# Fitting a nanobody to the strands and helices of an S4 domain protein

How does a binder cover exposed hydrophobic side chains while satisfying the polar groups between them? That is the problem posed by this site on an RNA-binding S4 domain-containing protein from Burkholderiales. A phenylalanine, a methionine and a valine offer nonpolar surface, but they lie among charged side chains and backbone groups that need hydrogen bonds once water is displaced.

Target sequence: MEKENVRIDKWLWAARFFKTRSLAQDAVERGRVRIGGEPVKPARAVKMNDRIMIDNGSDRWEVIVAAISGSRGPAPVARTLYFETDESIARRENDKAARRLYPEPSMDIKGRPTKRDRRAMERVGEE

Starting nanobody: QLQLVESGGGLVQAGGSLRLSCTASGSTSLMGWFRQGPGKEREFVAVINLLLDRTYYVDSVKGRFTISRDNAKNTLYLQMNSLKSEDTAVYYCAAKGETSPSYFYWGKGTRVTVSS

Co-folded model of the target and the binder:
């Protein structure tokens, strides 16, 4: 059987880490997507067992590829393309709890949010 | 919260067989087996994707391992035949729950040791 070849930028879009192919490609080109600690090229073919670090602007994910697919299906299907690691799950839940304590930077006492805090709370079209 | 309980690990001679089991406490859309050998990173072994109706195996186990599921028991199996010393690892069950689609769960693992 011929091996399916799916570019990592297409796979990221299919798995719904980014809303569009262009956003996925841009994120890869900007070094927001890494394998083995190293940034990759958008055309890098995805392999089973790849451990991919993904920074989509709002969250940081670590996932293990569980299916090679370039088709973007409904969210329940798209999320079966990977397994998320225990460490990634814990980190994202910590970040969620922190955001609920400070749902808006301006809701801090006397607007204490820093530039860093605002960037950390950046709201890029999150799925 | 989904709980995963693995069993069936043990000591076996090279060329032998073992069957691993993983019982899930609820419905799942994706289940699989991973393993972590001495000094290695955790790696994928086999997966059943219930929404895509697909199975997949890492090349090193194709023809030797068979993943299957008993839907009535919410139990995933891994039949491991023709075991080799390089199959020695802690084997982890992993799953994606259906009722909480954003959550992935991992079992605590079951040890498999293949002696020469």
């Amino acid at each position: 059987m011929e091996k399916e070849n799916v570019r990592i930028d297409k796979w990221l879009w299919a798995a719904r880490f980014f809303k569009t192919r262009s956003l996925a490609q841009d994120a890869v080109e900007r070094g927001r997507v890494r394998i083995g600690g190293e940034p990759v090229k958008p055309a890098r073919a995805v392999k089973m067992n790849d451990r991919i670090m993904i920074d989509n602007g709002s969250d940081r994910w670590e996932v293990i590829v569980a299916a090679i697919s370039g088709s973007r299906g409904p969210a329940p299907v798209a999320r079966t393309l990977y397994f998320e690691t225990d460490e990634s799950i814990a980190r994202r839940e910590n970040d969620k709890a922190a955001r609920r304590l400070y749902p808006e930077p301006s809701m801090d006492i006397k607007g204490r949010p820093t530039k860093r805090d605002r960037r950390a709370m950046e709201r890029v079209g999150e799925e | 919260q989904l709980q995963l309980v693995e069993s069936g690990g043990g000591l076996v001679q090279a060329g032998g067989s073992l069957r691993l089991s993983c019982t899930a406490s609820g419905s799942t859309s994706l289940m699989g087996w991973f393993r972590q050998g001495p000094g290695k990173e955790r790696e994928f072994v086999a997966v059943i994707n219930l929404l895509l109706d697909r199975t997949y195996y890492v090349d090193s186990v194709k023809g030797r391992f068979t993943i299957s599921r008993d839907n009535a028991k919410n139990t995933l199996y891994l039949q491991m035949n023709s075991l080799k010393s390089e199959d020695t690892a802690v084997y982890y069950c992993a799953a994606k729950g259906e009722t909480s689609p954003s959550y992935f769960y991992w079992g605590k693992g079951t040890r498999v040791t293949v002696s020469s």

Numbering runs sequentially along each chain and follows no antibody scheme. All structures and outcomes here come from computation, not experiment. Each round makes replacements in the best binder so far, called the reference.

## The strand around target F83 and its flanking helix

Round 1 changes L to I at positions 51 and 52, and F to R at position 104. Binder L51 rests on the target's helical P76, V77 and T80, L52 on target V77, and F104 on target Y82, F83 and E84.

Against the reference, this set likely loses on binding. No reliable pose emerges, so the new contacts are unknown. Arginine may be a poor substitute for a flat ring, or the isoleucines may fit the helix badly.

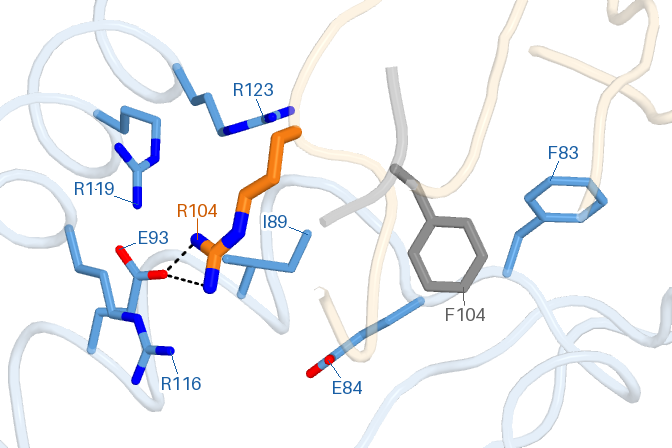
F to R at position 104 near target F83, E84 and I89, with the old side chain gray, the new one orange and target residues blue. Each close-up shows one of several predicted models, with close polar atoms joined by dashes; the text counts only contacts that most of the models share.

Round 2 changes L to Y at position 30 and F to Y at position 104. Binder L30 sits against target T80 and F83, while F104 lies along target Y82 to E84.

The predicted effect on binding is unfavorable, and the binder cannot be placed with confidence. Tyrosine may be too bulky for the leucine's space, though this pair alone cannot assign blame.

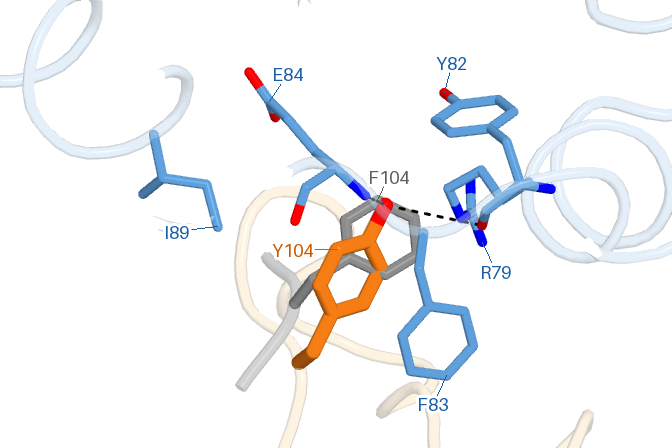
F to Y at position 104, beside target R79, Y82, F83 and E84.

Round 3 changes L to N at position 30 and A to Y at position 94. Both original binder residues touch target F83, and L30 also touches target T80.

The pair is expected to make the binder bind about as well as before, and the reference stays. Binder N30 keeps only target T80, while Y94 meets target F83. Elsewhere, binder F34, R42 and V47 lose contacts with target I64, R51 and F83, respectively. The added ring may offset those losses.

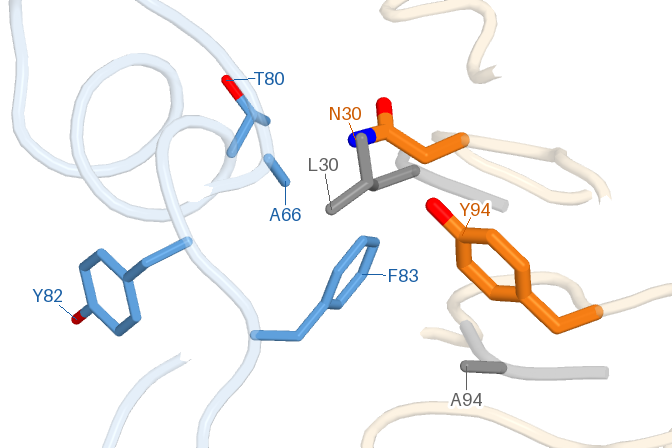
L to N at position 30 and A to Y at position 94, near target T80 and F83.

## Target M48 and the neighboring strands

Round 4 changes Y to S at position 56, where the binder's ring leans on M48 in a target loop.

Compared with the reference, serine likely loses on binding. The variant has no dependable pose. Methionine pairs well with aromatic faces, and serine is probably too short to provide a comparable surface.

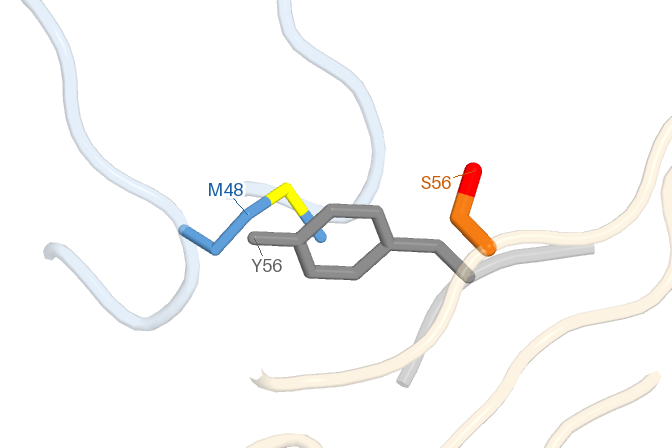
Y to S at position 56, next to target M48.

Round 5 changes Y to H at position 56 and F to Y at position 104. The old rings contact target M48 and target Y82 to E84, respectively.

The computed effect on binding is favorable, and both replacements enter the reference. Binder H56 only grazes target M48. Binder Y104 keeps the strand contacts and adds a hydrogen bond to the backbone of target R79, a plausible source of the gain, although this round does not isolate it. Since round 2 also contains Y104, suspicion for that loss shifts toward binder Y30.

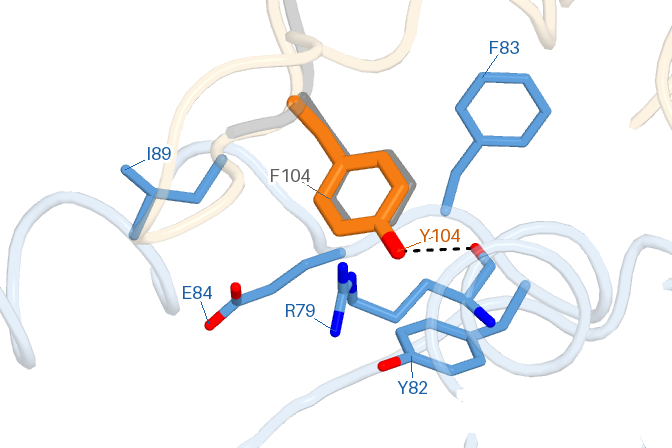
F to Y at position 104, with target R79, Y82, F83 and E84.

Round 6 changes V to N at position 47. The binder's valine lies against target F83.

This replacement is predicted to make the binder bind far worse. Binder N47 hydrogen-bonds to the backbone of target A66, and the pose shifts. Binder H56 gains target A67, but binder F34, R42 and Y104 lose contacts with target I64, R51 and Y82, respectively. The amide seems to find its partner at the expense of the wider fit, so a new hydrogen bond need not be a gain.

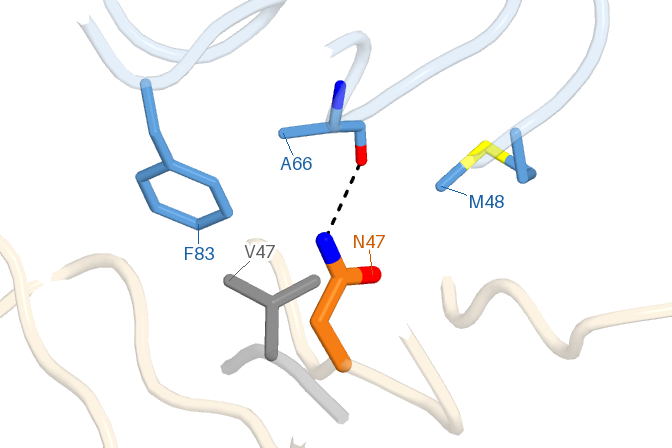
V to N at position 47, among target M48, A66 and F83.

## The helix from target P76 to T80 and its surroundings

Round 7 changes N to V at position 49, L to Q at position 52 and A to T at position 94. The old binder residues respectively hydrogen-bond to target T80, cover target V77 and touch target F83.

Against the reference, the trio likely loses heavily on binding. No trustworthy pose is found. Valine's side chain cannot hydrogen-bond, and the other replacements bring polar groups to nonpolar contacts, so any of them could contribute.

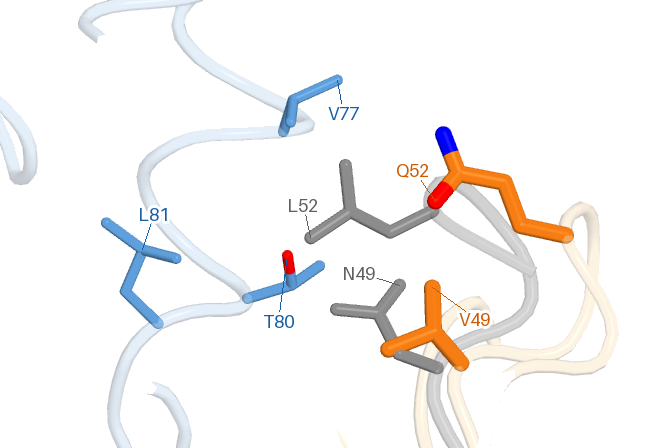
L to Q at position 52 and N to V at position 49, overlaid on the reference pose near target V77 and T80.

Round 8 changes S to K at position 29 and L to I at position 30. Binder S29 just brushes target T80, while L30 spans target T80 and F83.

The predicted effect is strongly unfavorable, and the binding geometry is uncertain. Lysine might be repelled by target R79. Isoleucine branches closer to the backbone than leucine and might not fit the same space.

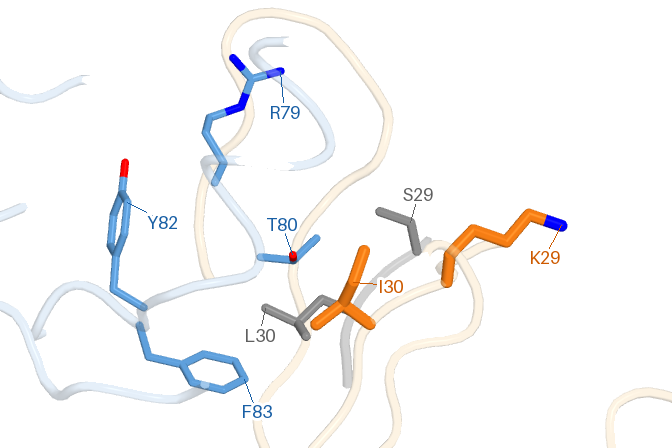
L to I at position 30 and S to K at position 29, near target R79, T80 and F83.

Round 9 changes L to F at position 52, Y to R at position 103 and Y to W at position 104. Binder L52 covers target V77, Y103 scarcely reaches target E93, and Y104 links the target strand with the backbone of target R79.

Together these are expected to make the binder bind much worse. No convincing pose results. Tryptophan lacks the hydroxyl of tyrosine, and the enlarged side chains may crowd the interface, but their effects cannot be separated.

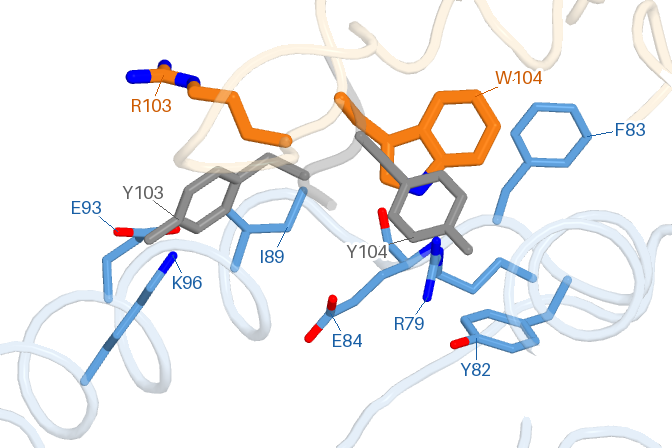
Y to W at position 104 and Y to R at position 103, near target R79, Y82, F83 and E93.

Round 10 changes S to A at position 29, L to Y at position 51 and L to W at position 52. Binder S29 skims target T80, both leucines touch target V77, and L51 also meets target P76.

The set likely loses to the reference by a wide margin, and its placement is unresolved. Proline and valine present a compact surface that may suit leucines better than large, rigid rings.

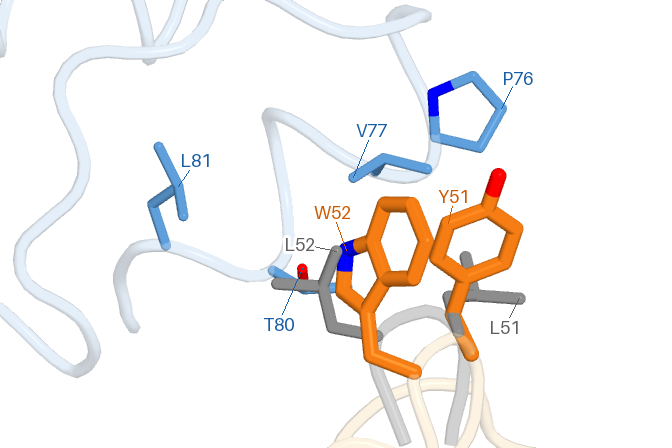
L to Y at position 51 and L to W at position 52, overlaid on the reference pose near target P76 and V77.

## Around target R79, T80 and F83

Round 11 changes Y to F at position 104. The binder's tyrosine covers target Y82 to E84 and hydrogen-bonds to the backbone of target R79.

The modelled effect on binding is unfavorable, so tyrosine stays. Binder F104 touches all of those residues but makes no hydrogen bond. Because only a hydroxyl is removed, this comparison supports the idea that its bond helps in round 5.

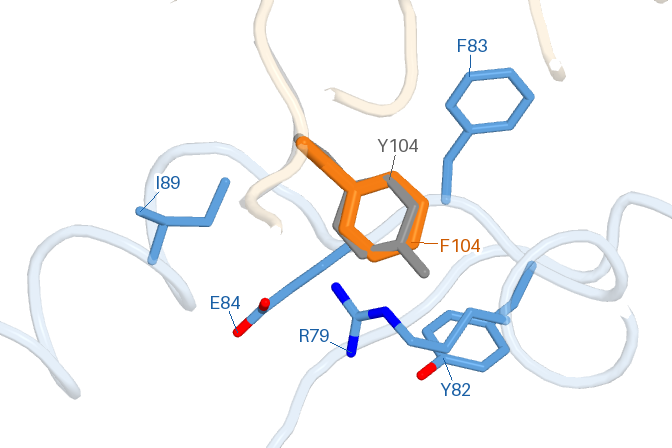
Y to F at position 104, beside target R79, Y82, F83 and E84.

Round 12 changes K to D at position 96 and S to D at position 102. Binder K96 lies against target R79, bringing like charges close, and binder S102 lightly touches the same arginine.

The pair is predicted to make the binder bind far worse, with no credible pose. Acidic residues look attractive beside arginine, but aspartate lacks lysine's long hydrocarbon stem, and stripping water from a carboxylate is costly unless it pairs well. Either factor may matter here.

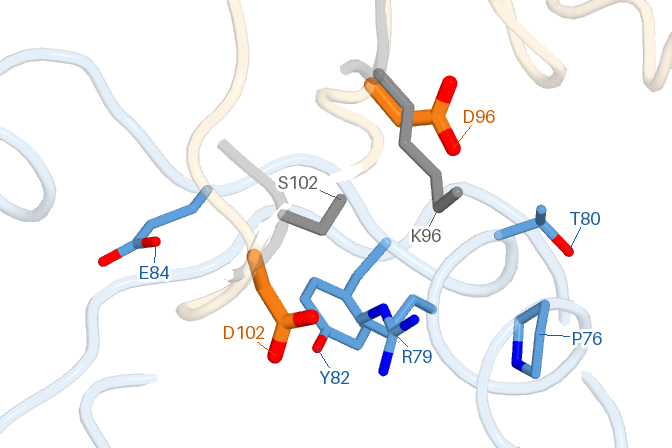
K to D at position 96 and S to D at position 102, overlaid on the reference pose around target R79.

Round 13 changes L to D at position 30 and S to T at position 102. Binder L30 contacts target T80 and F83, while S102 sits at the fringe of target R79.

Against the reference, this pair likely loses by a large margin. The new contacts cannot be established. A charge facing target F83 is the more plausible cause, though the threonine is not tested alone.

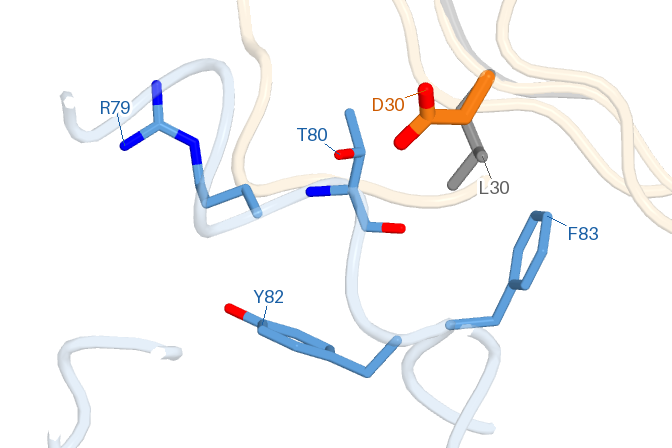
L to D at position 30, overlaid on the reference pose near target T80 and F83.

Round 14 changes M to F at position 31. The binder's methionine makes only marginal contact with target F83.

The computed effect on binding is favorable, and F31 joins the reference. Its contact with target F83 is also marginal, and binder R42 loses a backbone hydrogen bond to target R51, so the contacts do not explain the gain.

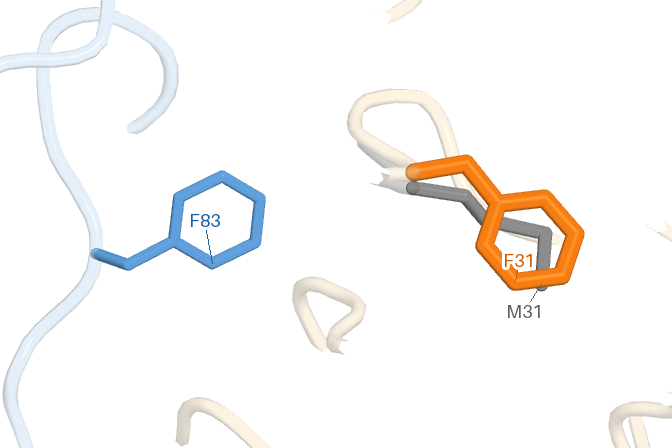
M to F at position 31, near target F83.

Round 15 changes H to Y at position 56, K to L at position 96 and Y to K at position 103. In the current reference, binder H56 rests on target M48, K96 touches target R79 and T80, and Y103 hydrogen-bonds to target E93.

These replacements are predicted to make the binder bind better, and all are carried forward. Binder Y56 and L96 keep their predecessors' partners, K103 finds no lasting contact, and binder N49 loses its bond to the backbone of target T80. Leucine may help by removing repulsion while retaining hydrocarbon surface that aspartate lacks, but no single replacement can claim the gain.

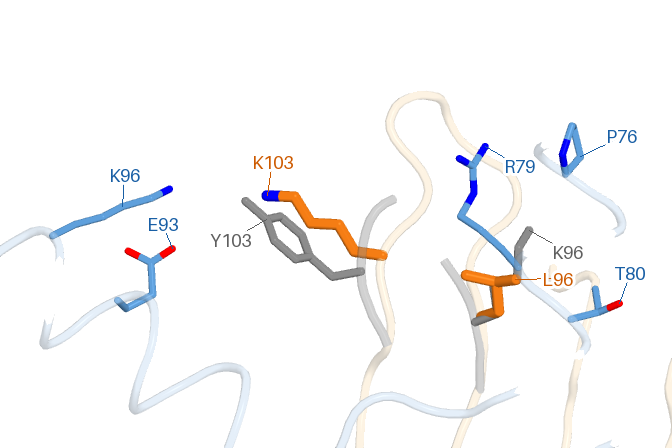
K to L at position 96 and Y to K at position 103, near target R79, T80 and E93.

Round 16 changes N to D at position 49. This binder asparagine nestles against target T80 and hydrogen-bonds to it.

Against the reference, aspartate likely loses heavily on binding, and no reliable pose remains. The shape hardly changes, which suggests that the site needs the amide's hydrogen-bond donor, tolerates a negative charge poorly, or both.

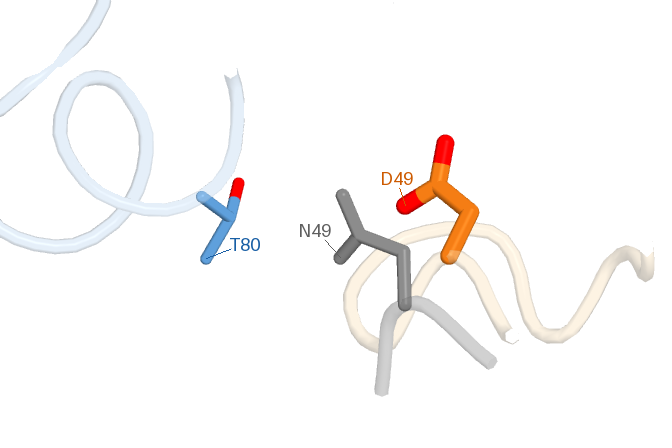
N to D at position 49, overlaid on the reference pose beside target T80.

## The interface as a whole

The best design is the one from round 15, predicted to bind far better than the start. It carries M to F at position 31, K to L at 96, Y to K at 103 and F to Y at 104, with position 56 back at tyrosine.

Final nanobody: QLQLVESGGGLVQAGGSLRLSCTASGSTSLFGWFRQGPGKEREFVAVINLLLDRTYYVDSVKGRFTISRDNAKNTLYLQMNSLKSEDTAVYYCAALGETSPSKYYWGKGTRVTVSS

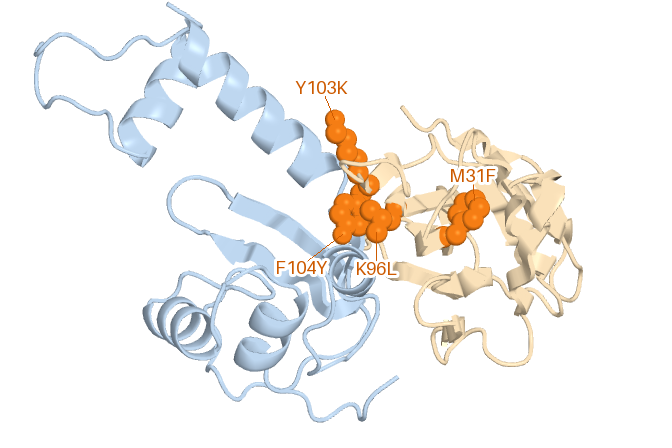
The final complex, with the target pale blue, the binder pale orange and side chains that differ from the start as orange spheres.

The predictions favor a close-fitting nonpolar surface with well-placed hydrogen bonds. Binder L30, F34, V47 and A94 surround target F83, binder L51 and L52 cover the helix at target V77, and a ring at position 56 meets target M48. Position 104 prefers tyrosine, which both covers the strand and bonds to target backbone, while binder position 49 prefers a neutral amide beside target T80. Phenylalanine is favored at 31 for unclear reasons, and leucine appears to suit 96.

Unvaried binder residues complete the modelled interface: F44 and W106 bond to the backbone of target N49 and E84, and binder E41 and R42 form salt bridges with target R51 and D86.

The predictions argue most directly against asparagine at binder position 47, aspartate at 49 and serine at 56. Less certainly, because these come in combinations, they disfavor large rings at 51 and 52, arginine or tryptophan at 104, aspartates at 96 and 102, and tyrosine, isoleucine or aspartate at 30.